The target was the DUF5666 domain-containing protein of a Planctomycetaceae bacterium, possibly a single domain of it: MKNRRVFLGTVLSLAGVCLLSDVRIADAKGGGTVTEISLSPVGGARGKGKAKYKVAGSERELQIEAELGRSLRGVSVQFLVNSNVVATLTTDAFGKVGFSANTKEGANVPNISPGTVVQVKRTGGAVLLQGTF

The starting design was an 84-residue minibinder: MRELTKEEALEEMKEFIEKKGFKNVKASIVYLDGRYLLRVESNSKEVARRIARETKEEFRARGVKPVGIVQTGKNATLYYEVPQ

This is the structural model for those sequences.
Amino acid sequence: MKNRRVFLGTVLSLAGVCLLSDVRIADAKGGGTVTEISLSPVGGARGKGKAKYKVAGSERELQIEAELGRSLRGVSVQFLVNSNVVATLTTDAFGKVGFSANTKEGANVPNISPGTVVQVKRTGGAVLLQGTF
Amino acid sequence: MRELTKEEALEEMKEFIEKKGFKNVKASIVYLDGRYLLRVESNSKEVARRIARETKEEFRARGVKPVGIVQTGKNATLYYEVPQ
Repeated sequence: MKNRRVFLGTVLSLAGVCLLSDVRIADAKGGGTVTEISLSPVGGARGKGKAKYKVAGSERELQIEAELGRSLRGVSVQFLVNSNVVATLTTDAFGKVGFSANTKEGANVPNISPGTVVQVKRTGGAVLLQGTF
Repeated sequence: MRELTKEEALEEMKEFIEKKGFKNVKASIVYLDGRYLLRVESNSKEVARRIARETKEEFRARGVKPVGIVQTGKNATLYYEVPQ
């Protein structure tokens, strides 16, 4: 004789792969906000990065930085915001590179809202780092 | 409104750099990501920012808009979109 338990609960399966990043929010000078995320390795890549988005009155600023290590020194990479290339850059001797755009200087700053994806990729190659606002 | 050509944008930037007396600042046209850009190389992010701010109103009205500043080591490179 077998005990049977017919147990039909709703099986909720969260089968999605979710790339989560740390989001840090701080007050900006002038009564606005600064949102910062980490850019984390994907696909076996190494390195780290960060992206900061500042809104203060009419001022908007985007900053993206990457540290890809010495093995990726002097290489061409791209920074992307929601699949749009915002910069093509060459890493320094330490595999570092940075980008900034500020509306006070006349630059168009991409729209940054929750769910906006920032990526660092090799030009013509794979995504190395990724984060989500 | 009359847009600058990329060659005119380069020449006006060179004249601006010379008139203001910026040292170690060079302007060129480069082809990146399927388009021509005006590239302004400097050794100071502060200088690059000043150039962008001081050219902003005149250049924007004529189709020349900053993209942003790329920092590698101590070098700071300002890029502008230009009419193609």

The site comprised target strands running through V85 to D92 and K96 to A101, a short helix from T103 to E105, and the loop from G106 to N108. The binder's third strand paired with the target's backbone, I69 with S100 and Q71 with G98. Its second helix presented R49, A52, R53 and K56 to the target's E105, while its loop residue D33 hydrogen-bonded to the target's Q78 and T88.

Each candidate was made from the template, meaning the best design so far, and compared with it. However plausible they seem, all structures and binding effects described here were computed rather than measured.

## Candidate 1: position 66

Mutating P to N at position 66 gave better predicted binding than the starting design. Proline, in the binder's third strand, had rested against the target's G106 and A107. Asparagine kept that packing and added a hydrogen bond to the backbone of E105, which probably helped, since proline has no hydrogen to donate. The binder's L32 also settled against the target's T88. This candidate became the template.

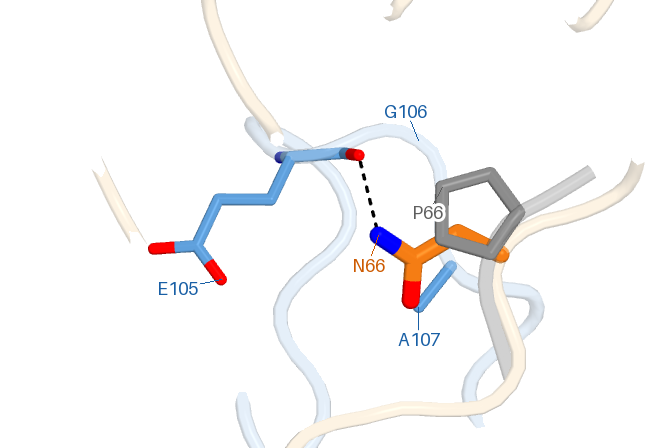
P to N at position 66 beside target E105, G106 and A107, with the old side chain gray, the new one orange and target residues blue. Throughout, dashed lines are the polar contacts of just the one model drawn; the text counts only contacts that most of the models share.

## Candidate 2: position 66

According to the model, N to H at position 66 decreased binding. Histidine preserved the local contacts, but farther away the binder's L32 left the target's T88, and its T72 exchanged contacts with T90 and D92 for packing on V97. The bulkier ring may have nudged the strand out of its seat. Asparagine was retained.

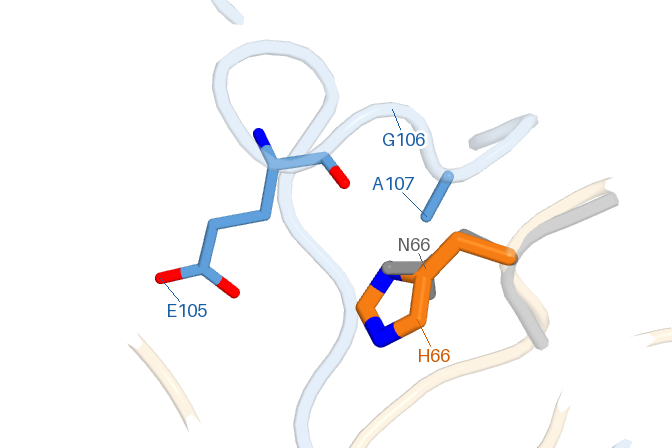
N to H at position 66, with target E105, G106 and A107.

## Candidate 3: position 53

For R to K at position 53, the predicted verdict was neutral. Lysine still lay against the target's E105 from the second helix, but lacked arginine's salt bridge and brought its positive charge near the target's K104. That salt bridge apparently contributed little. The template was unchanged.

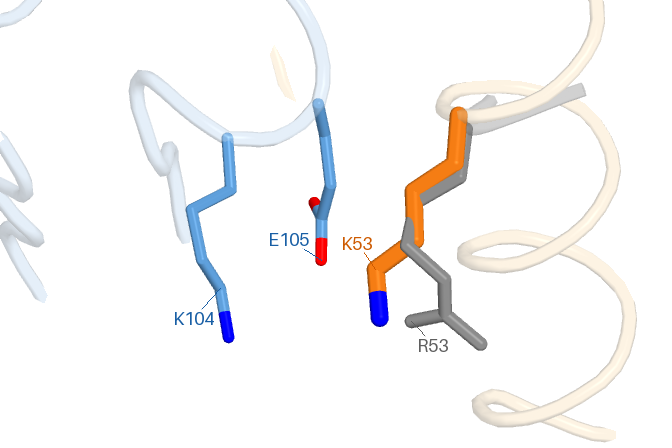
R to K at position 53, with target K104 and E105.

## Candidate 4: positions 67, 70 and 72

Combining V to L at position 67, V to A at position 70 and T to S at position 72 produced a likely better binder than the template. Along the third strand, L67 remained only lightly engaged, and A70 packed against the target's L89 as valine had. S72 kept threonine's hydrogen bond to the T90 backbone and replaced packing on D92 with a bond to its backbone.

The binder's N66 also gained a backbone pairing with the target's N108, while its A52 eased away from E105. The strand seemed better secured at both ends, although no single mutation could be credited. All three were carried forward.

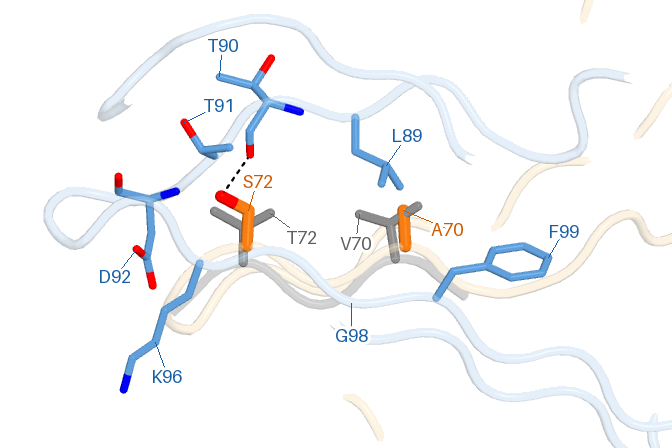
T to S at position 72 and V to A at position 70, with target L89 to D92, K96, G98 and F99.

## Candidate 5: position 66

With N to K at position 66, predicted binding fell sharply. Asparagine had engaged the target from E105 to N108, whereas the lysine variant could not be placed reliably on the target at all. A long, charged side chain may have fitted this loop poorly, but there were no dependable contacts to confirm it. The mutation was discarded.

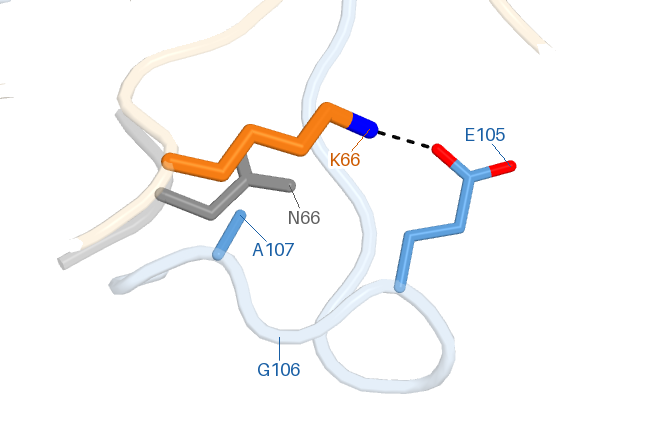
N to K at position 66, with target E105, G106 and A107.

## Candidate 6: position 70

The modelled interaction benefited from A to T at position 70. Both residues packed against the target's L89, so the contacts did not explain the gain. Threonine branches at its beta carbon and generally favors strands more than alanine does, and it may have steadied this edge of the binder. T70 entered the template.

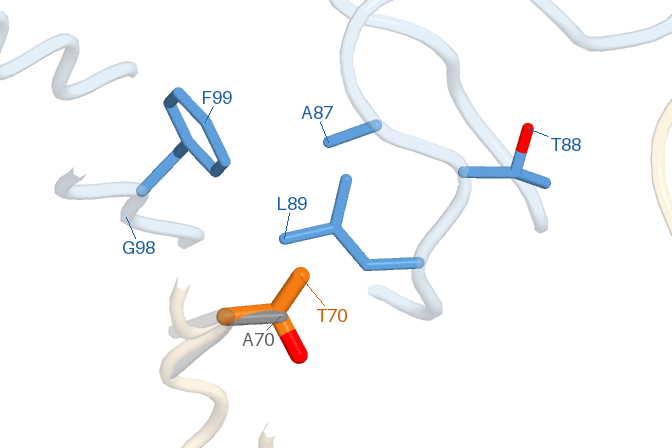
A to T at position 70, with target A87, T88, L89, G98 and F99.

## Candidate 7: position 68

Set against the template, G to S at position 68 was predicted to bind far worse. Glycine had let the third strand skim the target's F99, S100, A101 and A107. Serine pressed against F99, and the binder's N66 lost its hydrogen bonds to E105 and N108. Even a small side chain seemed to act as a wedge here, so glycine stayed.

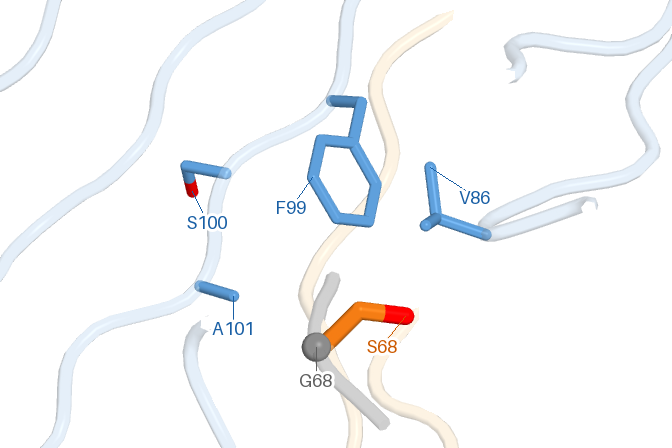
G to S at position 68, with target V86, F99, S100 and A101.

## Candidate 8: position 35

The model indicated that R to V at position 35 weakened binding. Arginine, in the binder's second strand, had only grazed the target's V85, and the shorter valine made no lasting contact. So small a change at the interface left the decline unexplained. The template kept arginine.

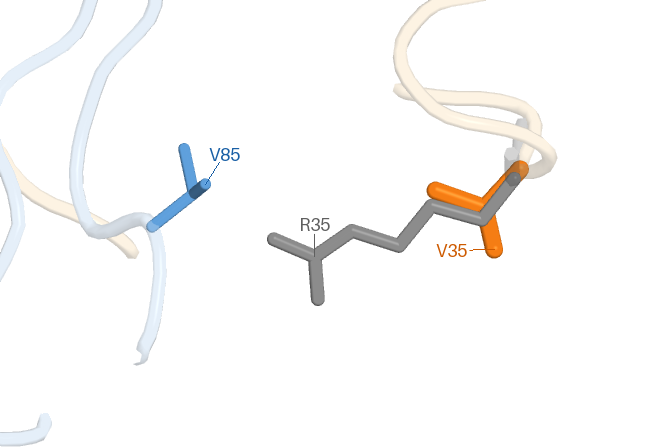
R to V at position 35, with target V85.

## Candidate 9: positions 66, 68 and 70

For N to L at position 66, G to Y at position 68 and T to S at position 70 together, the predicted verdict was strongly unfavorable. Y68 packed against the target's A87, L89 and F99 and hydrogen-bonded to the T88 backbone, while S70 still met L89. However, L66 lay against E105 and A107 without asparagine's hydrogen bonds. The binder's S72 also lost its bonds to T90 and D92, and its Q71 stopped packing on G98.

New hydrophobic contact apparently could not make up for loosening both ends of the strand, though the blame could not be assigned to one mutation. None was kept.

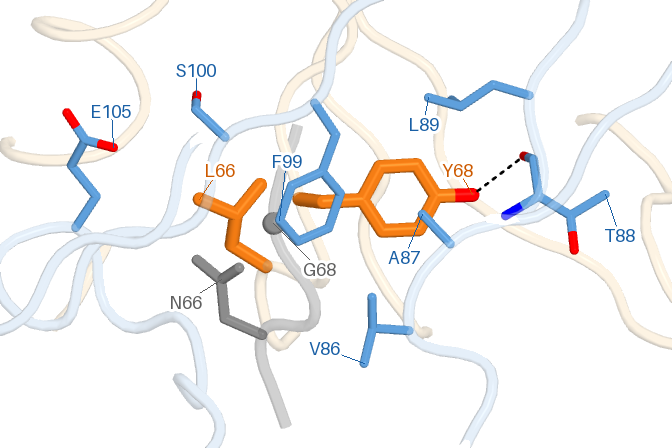
G to Y at position 68 and N to L at position 66, with target V86 to L89, F99, S100 and E105.

## Candidate 10: position 60

R to L at position 60 gave a binder likely on par with the template. Arginine had just reached the target's G106 from the second helix, and leucine held no contact. The position seemed too peripheral for its charge to matter, and the template stood.

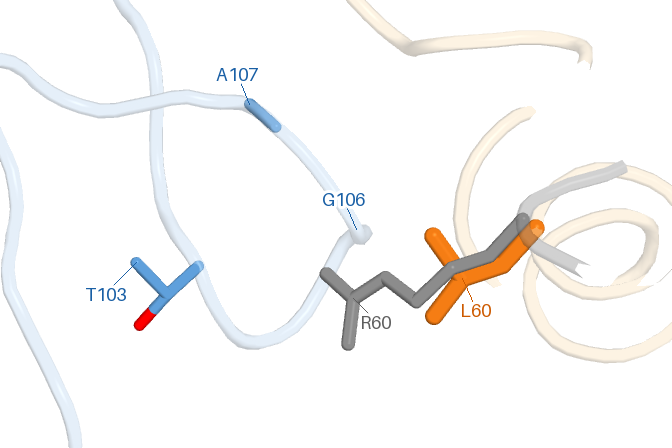
R to L at position 60, with target T103, G106 and A107.

## Candidate 11: position 70

With T to F at position 70 in place, predicted binding dropped. The ring extended threonine's contact with the target's L89 to A87 and F99. Meanwhile, the binder's D33 lost its hydrogen bonds to Q78 and T88. Its K56 packed against the target's K104 instead of bonding to that backbone, and its R53 formed a salt bridge with E105. The extra bulk probably shifted the binder at the expense of established polar contacts. Threonine remained.

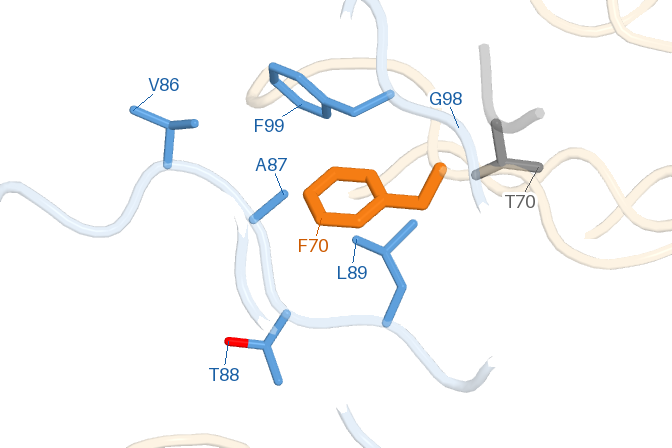
T to F at position 70, with target V86 to L89, G98 and F99.

## Candidate 12: positions 60, 69 and 71

The computed interaction was essentially unaffected by R to L at position 60, I to V at position 69 and Q to L at position 71. Residue 60 still brushed the target's G106, V69 still paired with S100, and L71 both paired with and packed against G98. Strand pairing uses backbone atoms, which probably explained the tolerance for these side chains. The mutations were not adopted.

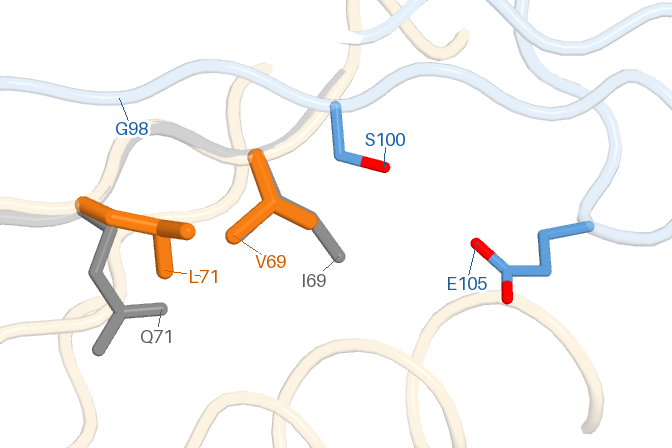
Q to L at position 71 and I to V at position 69, with target G98, S100 and E105.

## Candidate 13: position 32

Relative to the template, L to H at position 32 was predicted to bind worse. Leucine, in the binder's first strand, had packed against the target's T88, and histidine did not maintain that contact. A nonpolar side chain may have better suited the methyl group of this threonine. Leucine was kept.

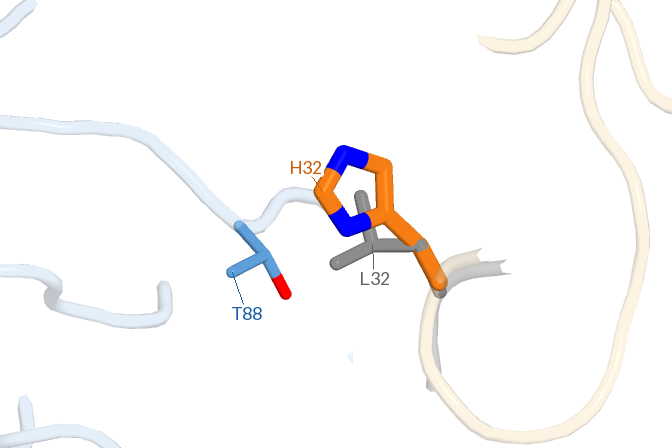
L to H at position 32, with target T88.

## Candidate 14: positions 45, 67 and 68

According to the model, K to L at position 45, L to F at position 67 and G to N at position 68 together greatly decreased binding. The original residues had made only glancing contacts: K45 with the target's Q63 and S100, and L67 and G68 around F99 and A101. No trustworthy arrangement of the complex emerged for the variant. Crowding at position 68 would agree with the serine result, but the effects could not be separated. The candidate was set aside.

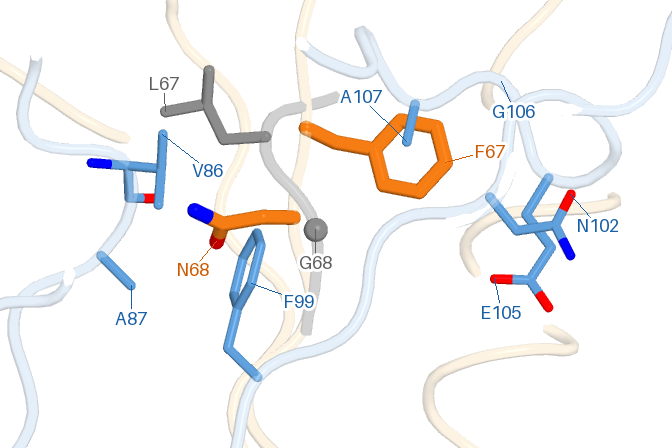
G to N at position 68 and L to F at position 67, laid onto the template's pose, with target V86, A87, F99, N102 and E105 to A107.

## Candidate 15: position 52

For A to M at position 52, the computed verdict was markedly unfavorable. Alanine, in the second helix, had sat just within reach of the target's E105. The variant adopted a different pose, in which methionine had no stable target contact. The original arrangement may have lacked room for the longer side chain. Alanine stayed.

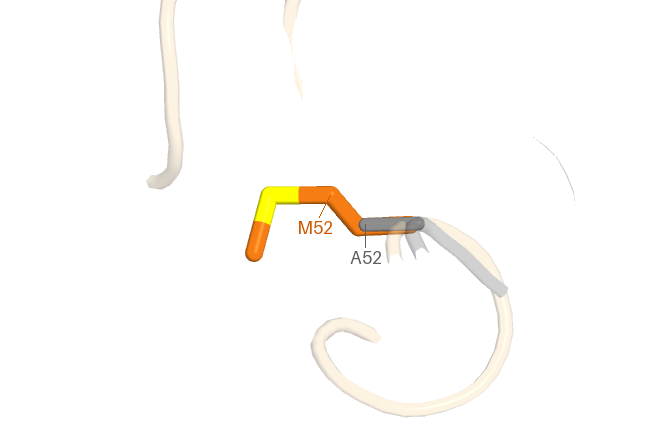
A to M at position 52, with the old binder laid onto the new pose and no target residue near enough to be drawn.

## Candidate 16: position 67

L to Y at position 67 yielded a likely much poorer binder than the template. Leucine had lightly touched the target's V86, F99 and A101, and tyrosine made similarly faint contacts with V85 to A87 and F99. The binder's R53 even gained a salt bridge to E105, and its K56 packed against K104. These contacts did not account for the large loss, though the polar ring may have been hard to accommodate on this nonpolar patch. The mutation was rejected.

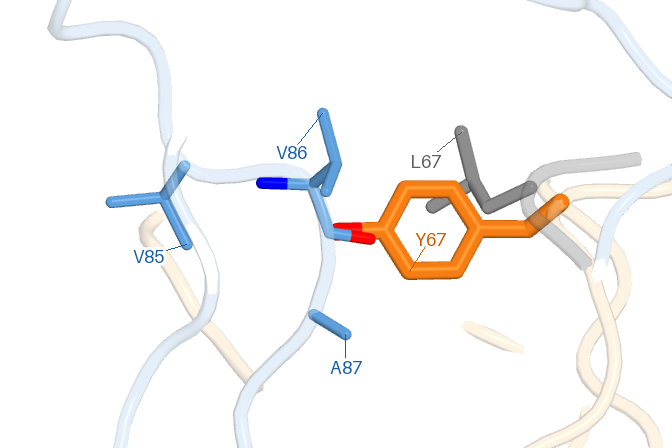
L to Y at position 67, with target V85, V86 and A87.

## Candidate 17: position 49

With R to Q at position 49, predicted binding stayed level. Glutamine still packed against the target's E105 from the second helix, and it replaced arginine's salt bridge with a hydrogen bond. A neutral polar partner thus appeared sufficient. The template kept arginine.

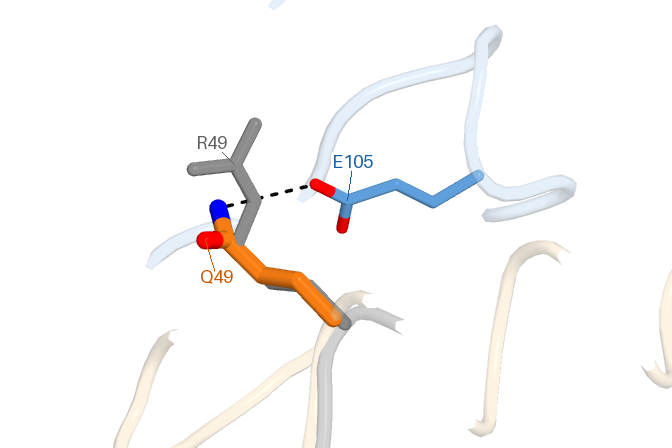
R to Q at position 49, with target E105.

## Candidate 18: position 66

The predicted interaction suffered greatly from N to R at position 66. Arginine retained the hydrogen bonds to the backbones of the target's E105 and N108 and the packing on A107, but no longer packed on G106. Both it and the binder's R53 gained salt bridges to E105. The contacts alone did not explain so large a decline, but the histidine and lysine results also suggested that this position needed a compact residue. Asparagine was retained.

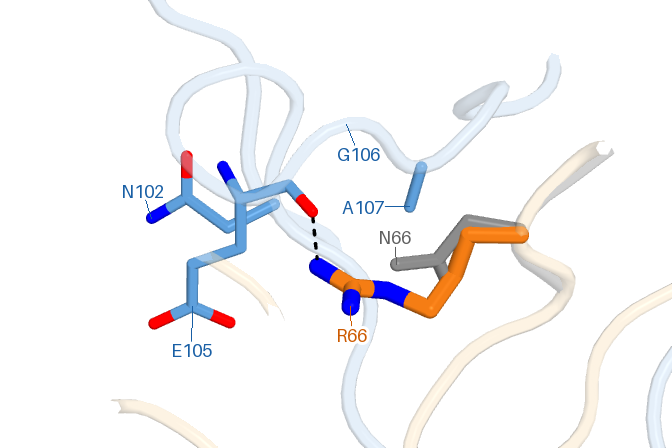
N to R at position 66, with target N102, E105, G106 and A107.

## The resulting design

The best design overall was candidate 6: MRELTKEEALEEMKEFIEKKGFKNVKASIVYLDGRYLLRVESNSKEVARRIARETKEEFRARGVKNLGITQSGKNATLYYEVPQ

It differed from the start by P to N at position 66, V to L at position 67, V to T at position 70 and T to S at position 72, all in the third strand. It was predicted to bind far better than the starting design, with a confidently modelled interface.

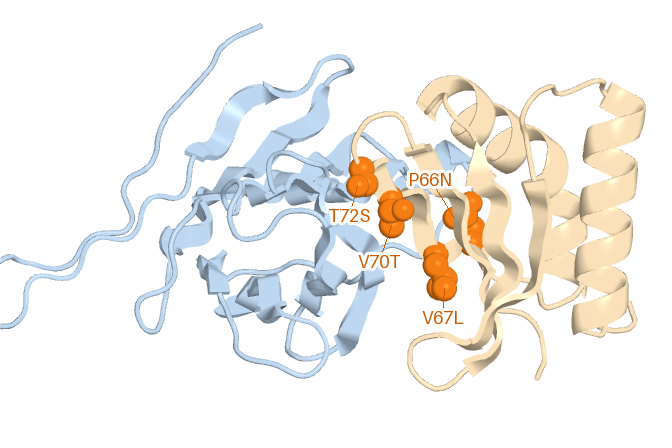
The whole final complex, with the target pale blue, the binder pale orange and the side chains that differ from the start as orange spheres.

## What the target wanted

The predictions favored a closely seated binder strand secured by hydrogen bonds to the target's backbone. At one end, compact, polar N66 engaged E105 to N108. At the other, S72 bonded to T90 and D92. Between them, positions 69 and 71 paired with S100 and G98 and tolerated the side chains tried. Glycine was favored at position 68, an aliphatic leucine at 67, and a small, branched threonine at 70 against the target's L89.

Around that strand, the predictions favored nonpolar L32 against the target's T88, R35 over valine, and a small residue at position 52. The binder's D33 bonded to Q78 and T88, and its K56 to the K104 backbone, although neither was mutated. Its R49 and R53 flanked E105, but neither appeared to need a salt bridge, and position 60 seemed to matter little.

The changes to avoid, on these predictions, were large or positively charged residues at 66, a side chain at 68, aromatic rings at 67 or 70, and added bulk at 52. Extra hydrophobic contacts and salt bridges did not rescue candidates carrying such changes.